Client: The target is a DUF1353 domain-containing protein from Rhizobiaceae: MKKSNADIADELVSYMKFVLKPTKYFGPPVPIVPFADWDYYYVERLLEWTPTSRTLMTVKDVKVPRGFVTDLASIPRPLWSILPRQARYTYPAVLHDFLYWFQPCEREEADDVLRLAMEELDVPAATSSTIYGAVRMGGAASWRENAERRAAGERRILVDFPPDPKITWAIWKADPNKFQADPNVFQ

The starting design is a 64-residue minibinder: MLSPWEMAKVASDKFIEVFAKKLAEMTPEELKKFFEKRLKKFVKVILSGDLKIFEEYIAELENQ

In silico complex, binder last:
Amino acid sequence: MKKSNADIADELVSYMKFVLKPTKYFGPPVPIVPFADWDYYYVERLLEWTPTSRTLMTVKDVKVPRGFVTDLASIPRPLWSILPRQARYTYPAVLHDFLYWFQPCEREEADDVLRLAMEELDVPAATSSTIYGAVRMGGAASWRENAERRAAGERRILVDFPPDPKITWAIWKADPNKFQADPNVFQ
Amino acid sequence: MLSPWEMAKVASDKFIEVFAKKLAEMTPEELKKFFEKRLKKFVKVILSGDLKIFEEYIAELENQ
Repeated sequence: MKKSNADIADELVSYMKFVLKPTKYFGPPVPIVPFADWDYYYVERLLEWTPTSRTLMTVKDVKVPRGFVTDLASIPRPLWSILPRQARYTYPAVLHDFLYWFQPCEREEADDVLRLAMEELDVPAATSSTIYGAVRMGGAASWRENAERRAAGERRILVDFPPDPKITWAIWKADPNKFQADPNVFQ
Repeated sequence: MLSPWEMAKVASDKFIEVFAKKLAEMTPEELKKFFEKRLKKFVKVILSGDLKIFEEYIAELENQ
């Protein structure tokens, strides 16, 4: 029997569960797929994170929808070298970029989500504290720039997914029909 | 003894407090340059884990 694309995806998810221990705060592992120019990525299925502590936020969970496009830029690039290289350590950055794009909460709350998500994945305290402090100090630039870009009409949730791994973000983003309208995130 | 978390929290809160007006008035491009000039020192201070270095950094911020 030939493997379908769904079968291949299921095998990848099973492998990721074996390699990347699931946590009680994150849902199952989610593929983060690069466009061919390697600057932008899309989330291949729903990425959920649910805080267990109510002291930091009123939102029950963070749900990053399938097709969310991110460049991970809410974390300053010089700090990428101190984050552990395993794939699971990308998820806190994806959550943070999602909140920085749609802004359903205050920036401080988005930065707290980043910190808590890194702690859940056992990012060393010195590393996570440094990244947290840096986004607190410098994140206003990305936050305001994203608000301006979103107000100008830039979309970040795909409705059509690139069929060929050679397709770049630069080409794909040029067609507004590839994107959904912005969702009502978190109500 | 302050943990890395406590040092980062105190230092970033102080930074925001001291520069609150500038942070509100600058464009995103100006903010990027402003922060880039200061990021390397912040990282060294927190990763050092040294209370004296941390306290000197806080004093520098307060003299802005």

Where do they meet?

Consultant: Mainly along a helical stretch of the target from A126 to E145, with P76 and P78 alongside. Two of the binder's three helices cover this site. All structures and binding effects here are inferred by computation, not observed.

Client: What does the binder mutation F35N do?

Consultant: It is favored by the calculation and gives the best design so far. In helix 2, F35 rests against target P76, A134, M137 and G138, whereas asparagine only grazes M137 and G138. Binder L39 takes over P76 and A134, and binder A24 gains a backbone hydrogen bond to target R144. Removing the ring may let the helix settle better.

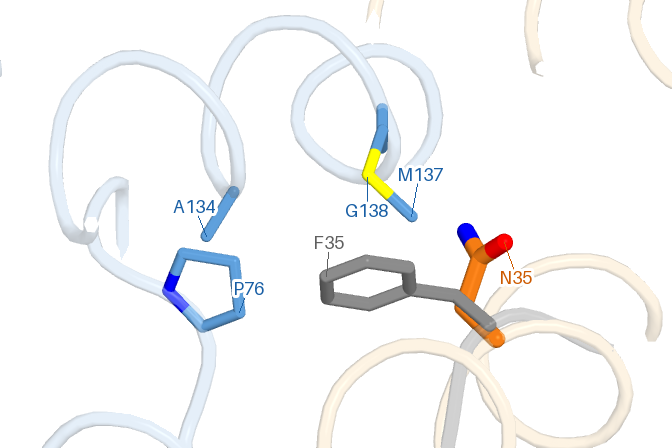
F35N is shown beside target P76, A134, M137 and G138, with the old side chain gray, the new one orange and target residues blue. The close-ups each come from a single predicted structure, whose polar contacts are dashed; a bond that most other predictions lack is treated as absent in the text.

Client: And adding P4H/F15Y/V43A?

Consultant: The calculation favors this too, making it the best design so far. In helix 1, positions 4 and 15 keep their respective target partners, A126 and M137. In helix 2, valine touches target L79, I82 and T130, while alanine keeps only L79. Binder K44 picks up I82, and binder A24 loses its hydrogen bond. No single mutation can take the credit.

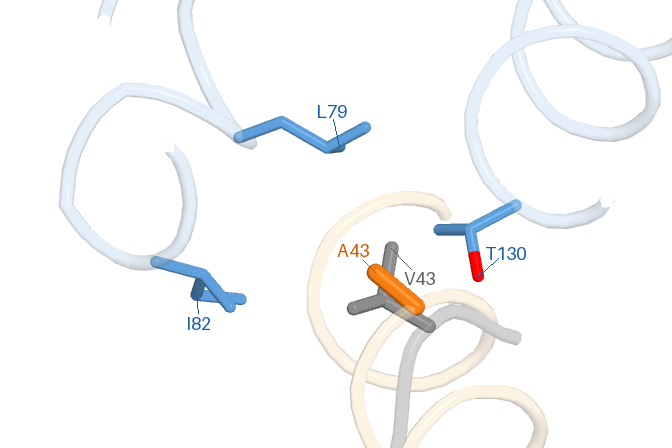
V43A is shown with target L79, I82 and T130.

Client: How about L31E/F42H/L47Q on that design?

Consultant: It is strongly disfavored, with no reliable placement of the binder. All three sit in helix 2: L31 meets target A141, F42 covers T130, G133, A134 and M137, and L47 meets A126 and T130. Polar replacements probably suit this largely nonpolar strip poorly, though their separate effects are unknown.

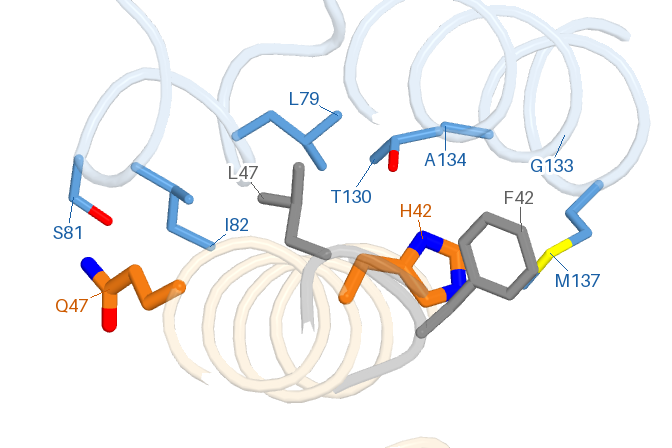
F42H and L47Q are overlaid on the earlier pose, near target T130, G133, A134 and M137.

Client: What happens with P28F/K44R/E56A?

Consultant: The calculation heavily disfavors it. P28, early in helix 2, nestles against target A141, R144 and E145; phenylalanine retains only E145. Arginine at 44 loses target I82, and position 56 in helix 3 has no steady contact either way. Contacts also rearrange elsewhere: binder K9 gains a salt bridge to target E108, but binder I16 and F42 lose target R136 and T130, respectively. Proline suits helix starts, so its loss may contribute.

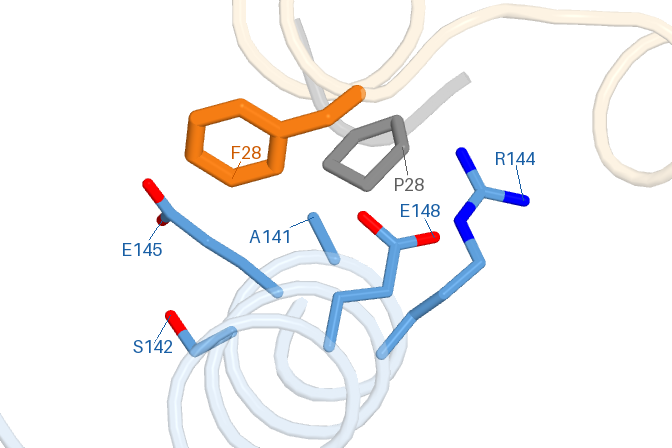
P28F is shown with target A141, R144 and E145.

Client: And N63A alone?

Consultant: The calculation is indifferent, so N63 stays. Neither side chain at this helix 3 position makes steady contact with the target.

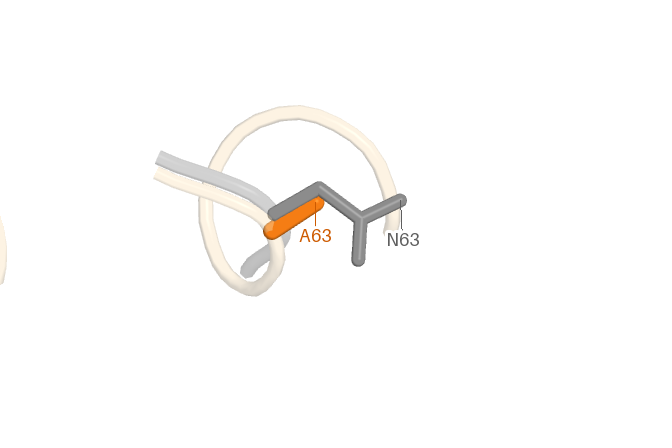
N63A is shown with no target residue close enough to draw.

Client: What about P28F/F42H/K44R?

Consultant: This variant is sharply disfavored and has no dependable pose. It replaces the proline beside target A141, the phenyl ring over G133 and the lysine against I82. Each mutation also appears in an earlier disfavored variant, but never alone, so the blame cannot be divided.

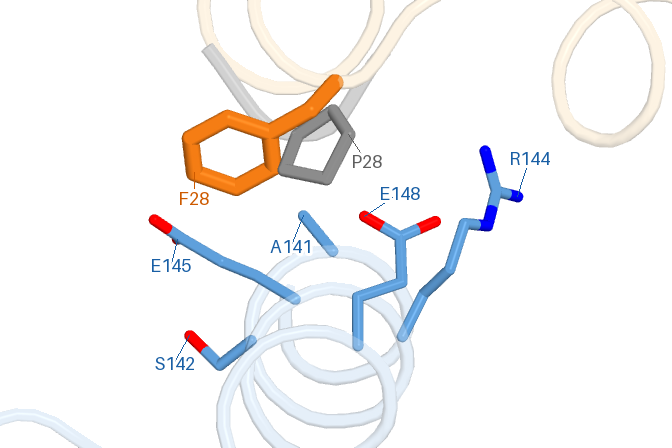
P28F is drawn near target A141, S142, R144, E145 and E148.

Client: How does M26N/K40R/A43L fare?

Consultant: It is disfavored by a wide margin, and its placement is uncertain. Beforehand, binder loop residue M26 makes a backbone hydrogen bond to target R144, while binder K40 and A43 lie against target P78 and L79. Leucine may crowd the space alanine occupies, but the other mutations could matter as much.

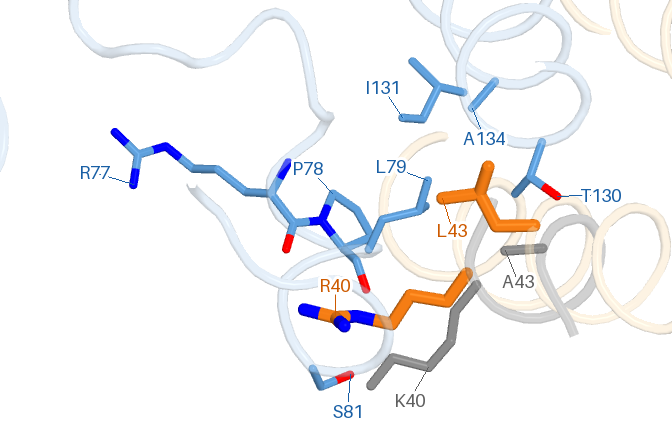
A43L and K40R are overlaid on the earlier pose, near target P78, L79 and T130.

Client: What does F42W do by itself?

Consultant: The calculation disfavors it. Tryptophan still covers target T130, G133, A134 and M137, and binder I16 gains M137. However, binder W5 loses its backbone hydrogen bond to target S129, and binder L39 loses target A134. The larger ring seems to fit at its neighbors' expense.

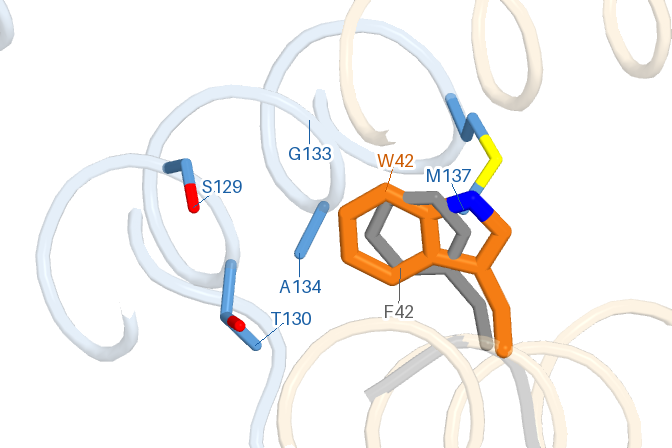
F42W is shown with target S129, T130, G133, A134 and M137.

Client: And A43H?

Consultant: That is disfavored as well. Histidine trades target L79 for I82 and T130, and binder K44 loses I82, although binder A24 regains its bond to target R144. This resembles the earlier valine arrangement, suggesting that a small residue here lets helix 2 sit better.

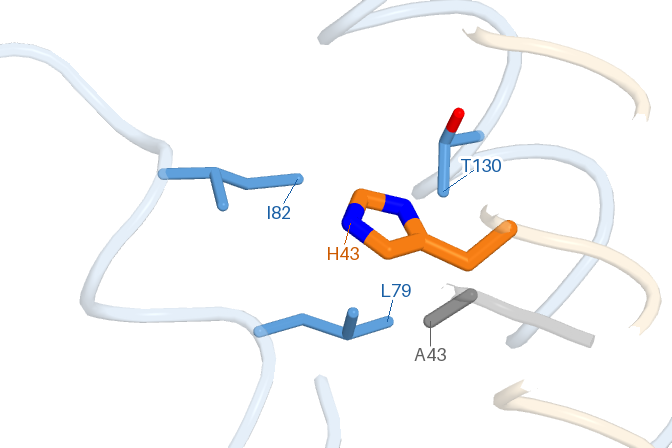
A43H is shown with target L79, I82 and T130.

Client: What comes of A8I/E29D/F42Y?

Consultant: The calculation strongly disfavors it and finds no trustworthy pose. A8 in helix 1 lies against target S129, where branched isoleucine may lack room. Tyrosine adds a hydroxyl to the closely packed ring at 42, and aspartate keeps the negative charge that E29 in helix 2 holds near target E145. Crowding is plausible but unproven.

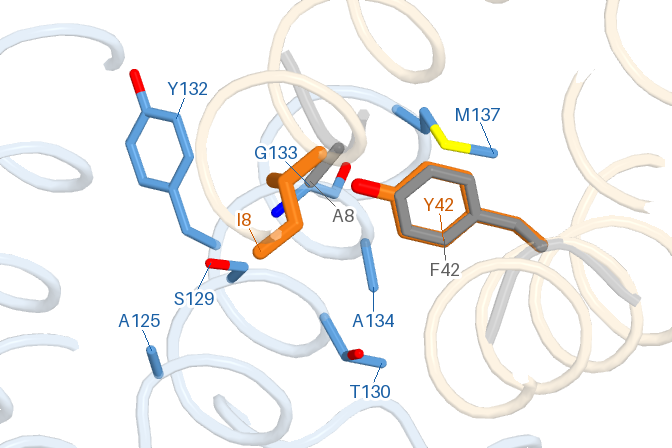
F42Y and A8I are overlaid on the earlier pose, near target S129, G133 and M137.

Client: How about H4Y/K40L/L47Q?

Consultant: It comes out about even and is not kept. Tyrosine at 4 touches target A125 as well as A126, while leucine at 40 only brushes P78. Glutamine at 47 replaces nonpolar contacts with hydrogen bonds to target T130 and the backbone of A126. A polar residue is thus tolerated at 47 in this company, which points suspicion toward the other mutations in L31E/F42H/L47Q.

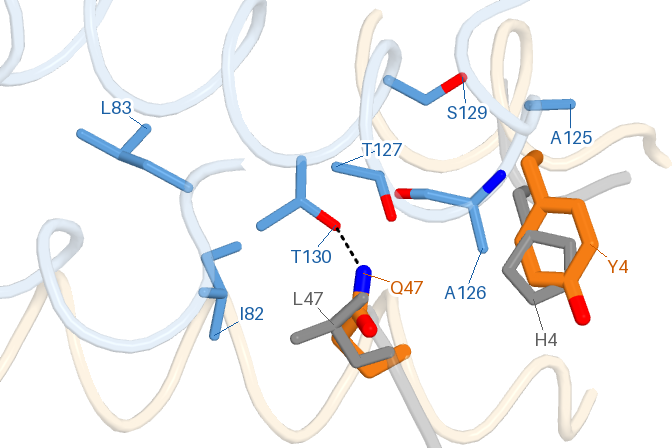
L47Q and H4Y are shown with target A125, A126 and T130.

Client: And E36K?

Consultant: It is neither favored nor disfavored, so E36 remains. In helix 2, lysine lies against target P78, which glutamate only skims. The fuller contact and reversed charge bring no clear predicted benefit.

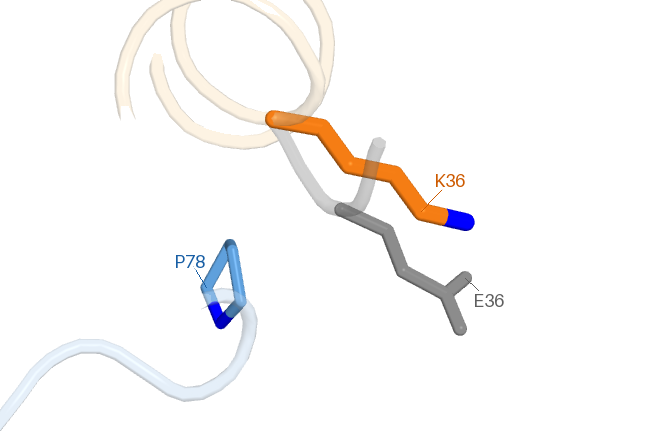
E36K is shown beside target P78.

Client: What about W5L/R38F/F42M?

Consultant: That set is heavily disfavored, leaving the pose unresolved. W5 in helix 1 lies against target R115 and Y132 and makes the backbone bond to S129, while binder R38 only grazes target M137. Leucine and methionine are hydrophobic but lack the flat faces of W5 and F42, and a new ring at 38 apparently cannot compensate.

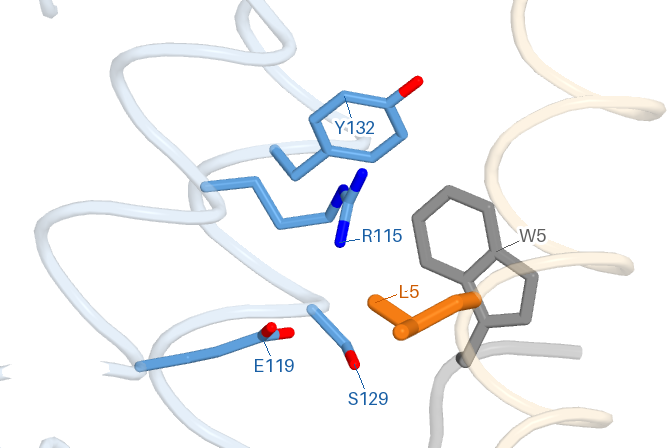
W5L is shown with target R115, S129 and Y132.

Client: How does P28Y/L31D/K32R do?

Consultant: The calculation disfavors it greatly, again without a credible pose. All three original residues gather around target A141, and binder K32 forms a salt bridge with target E145. Arginine keeps the positive charge, but a bulky ring at 28 and a carboxylate at 31 could spoil the close nonpolar fit.

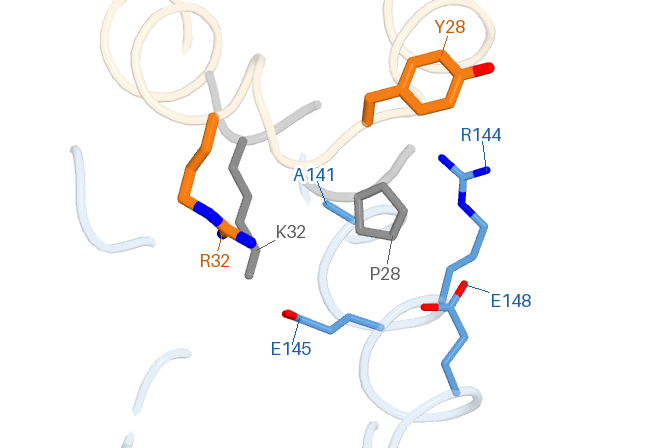
P28Y and K32R are overlaid on the earlier pose, near target A141, R144 and E145.

Client: And N35W?

Consultant: It is strongly disfavored by the calculation. The binder shifts, and position 35 leaves target M137 and G138 for M16 and L20. Binder S12, I16 and P28 lose target M137, R136 and E145, respectively. Together with F35N, this suggests that large aromatic rings fit poorly beside target G138.

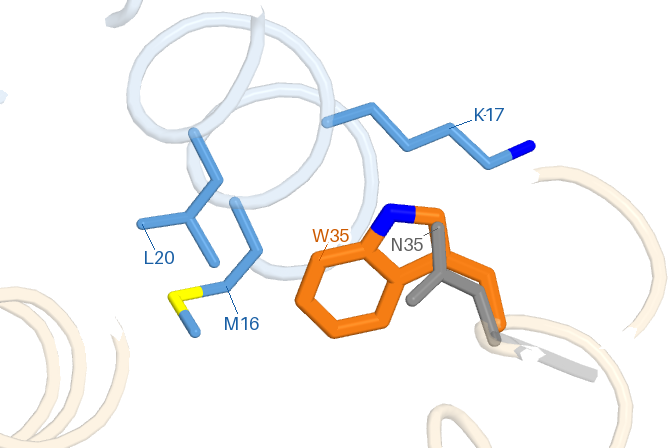
N35W is shown near target M16, K17 and L20, with the old binder overlaid on the new pose.

Client: Which design is best overall?

Consultant: The one carrying P4H/F15Y/F35N/V43A, which is strongly favored over the start and has a confidently predicted interface: MLSHWEMAKVASDKYIEVFAKKLAEMTPEELKKFNEKRLKKFAKVILSGDLKIFEEYIAELENQ

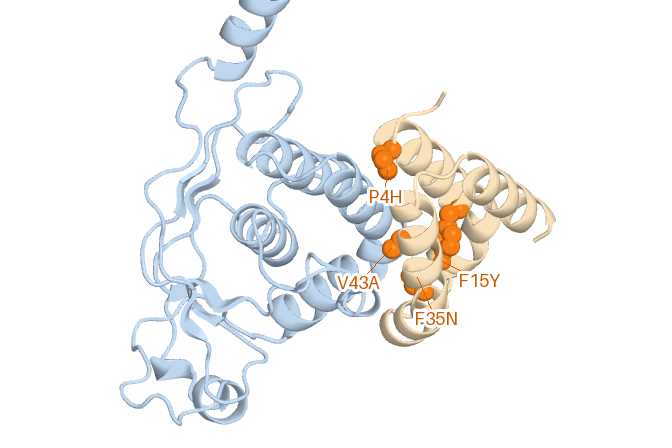
The final complex shows the target in pale blue and the binder in pale orange, with side chains changed from the start as orange spheres.

Client: So what does this target want from a binder?

Consultant: The predictions favor a close, mostly nonpolar fit over target T130, G133, A134 and M137. Binder F42 sits at its center, where phenylalanine is preferred to tryptophan, supported by aliphatic L39, I46 and L47. Helix 1 supplies aromatic W5 against target R115 and Y132, small A8 and S12 along the target helix, and Y15 against M137. Compact P28, nonpolar L31 and positive K32 serve the target's A141 and E145, while binder L23 and M26 make backbone hydrogen bonds to target R144. Most of these preferences rest on modelled contacts and grouped mutations.

Single mutations argue for modest side chains at binder 35 and 43, namely asparagine and alanine, while 36 and 63 tolerate the changes tried. The predictions discourage rings at 35 and 43 and, less certainly, bulk at 28 or negative charge at 31. A side chain that touches more of this target does not necessarily improve predicted binding.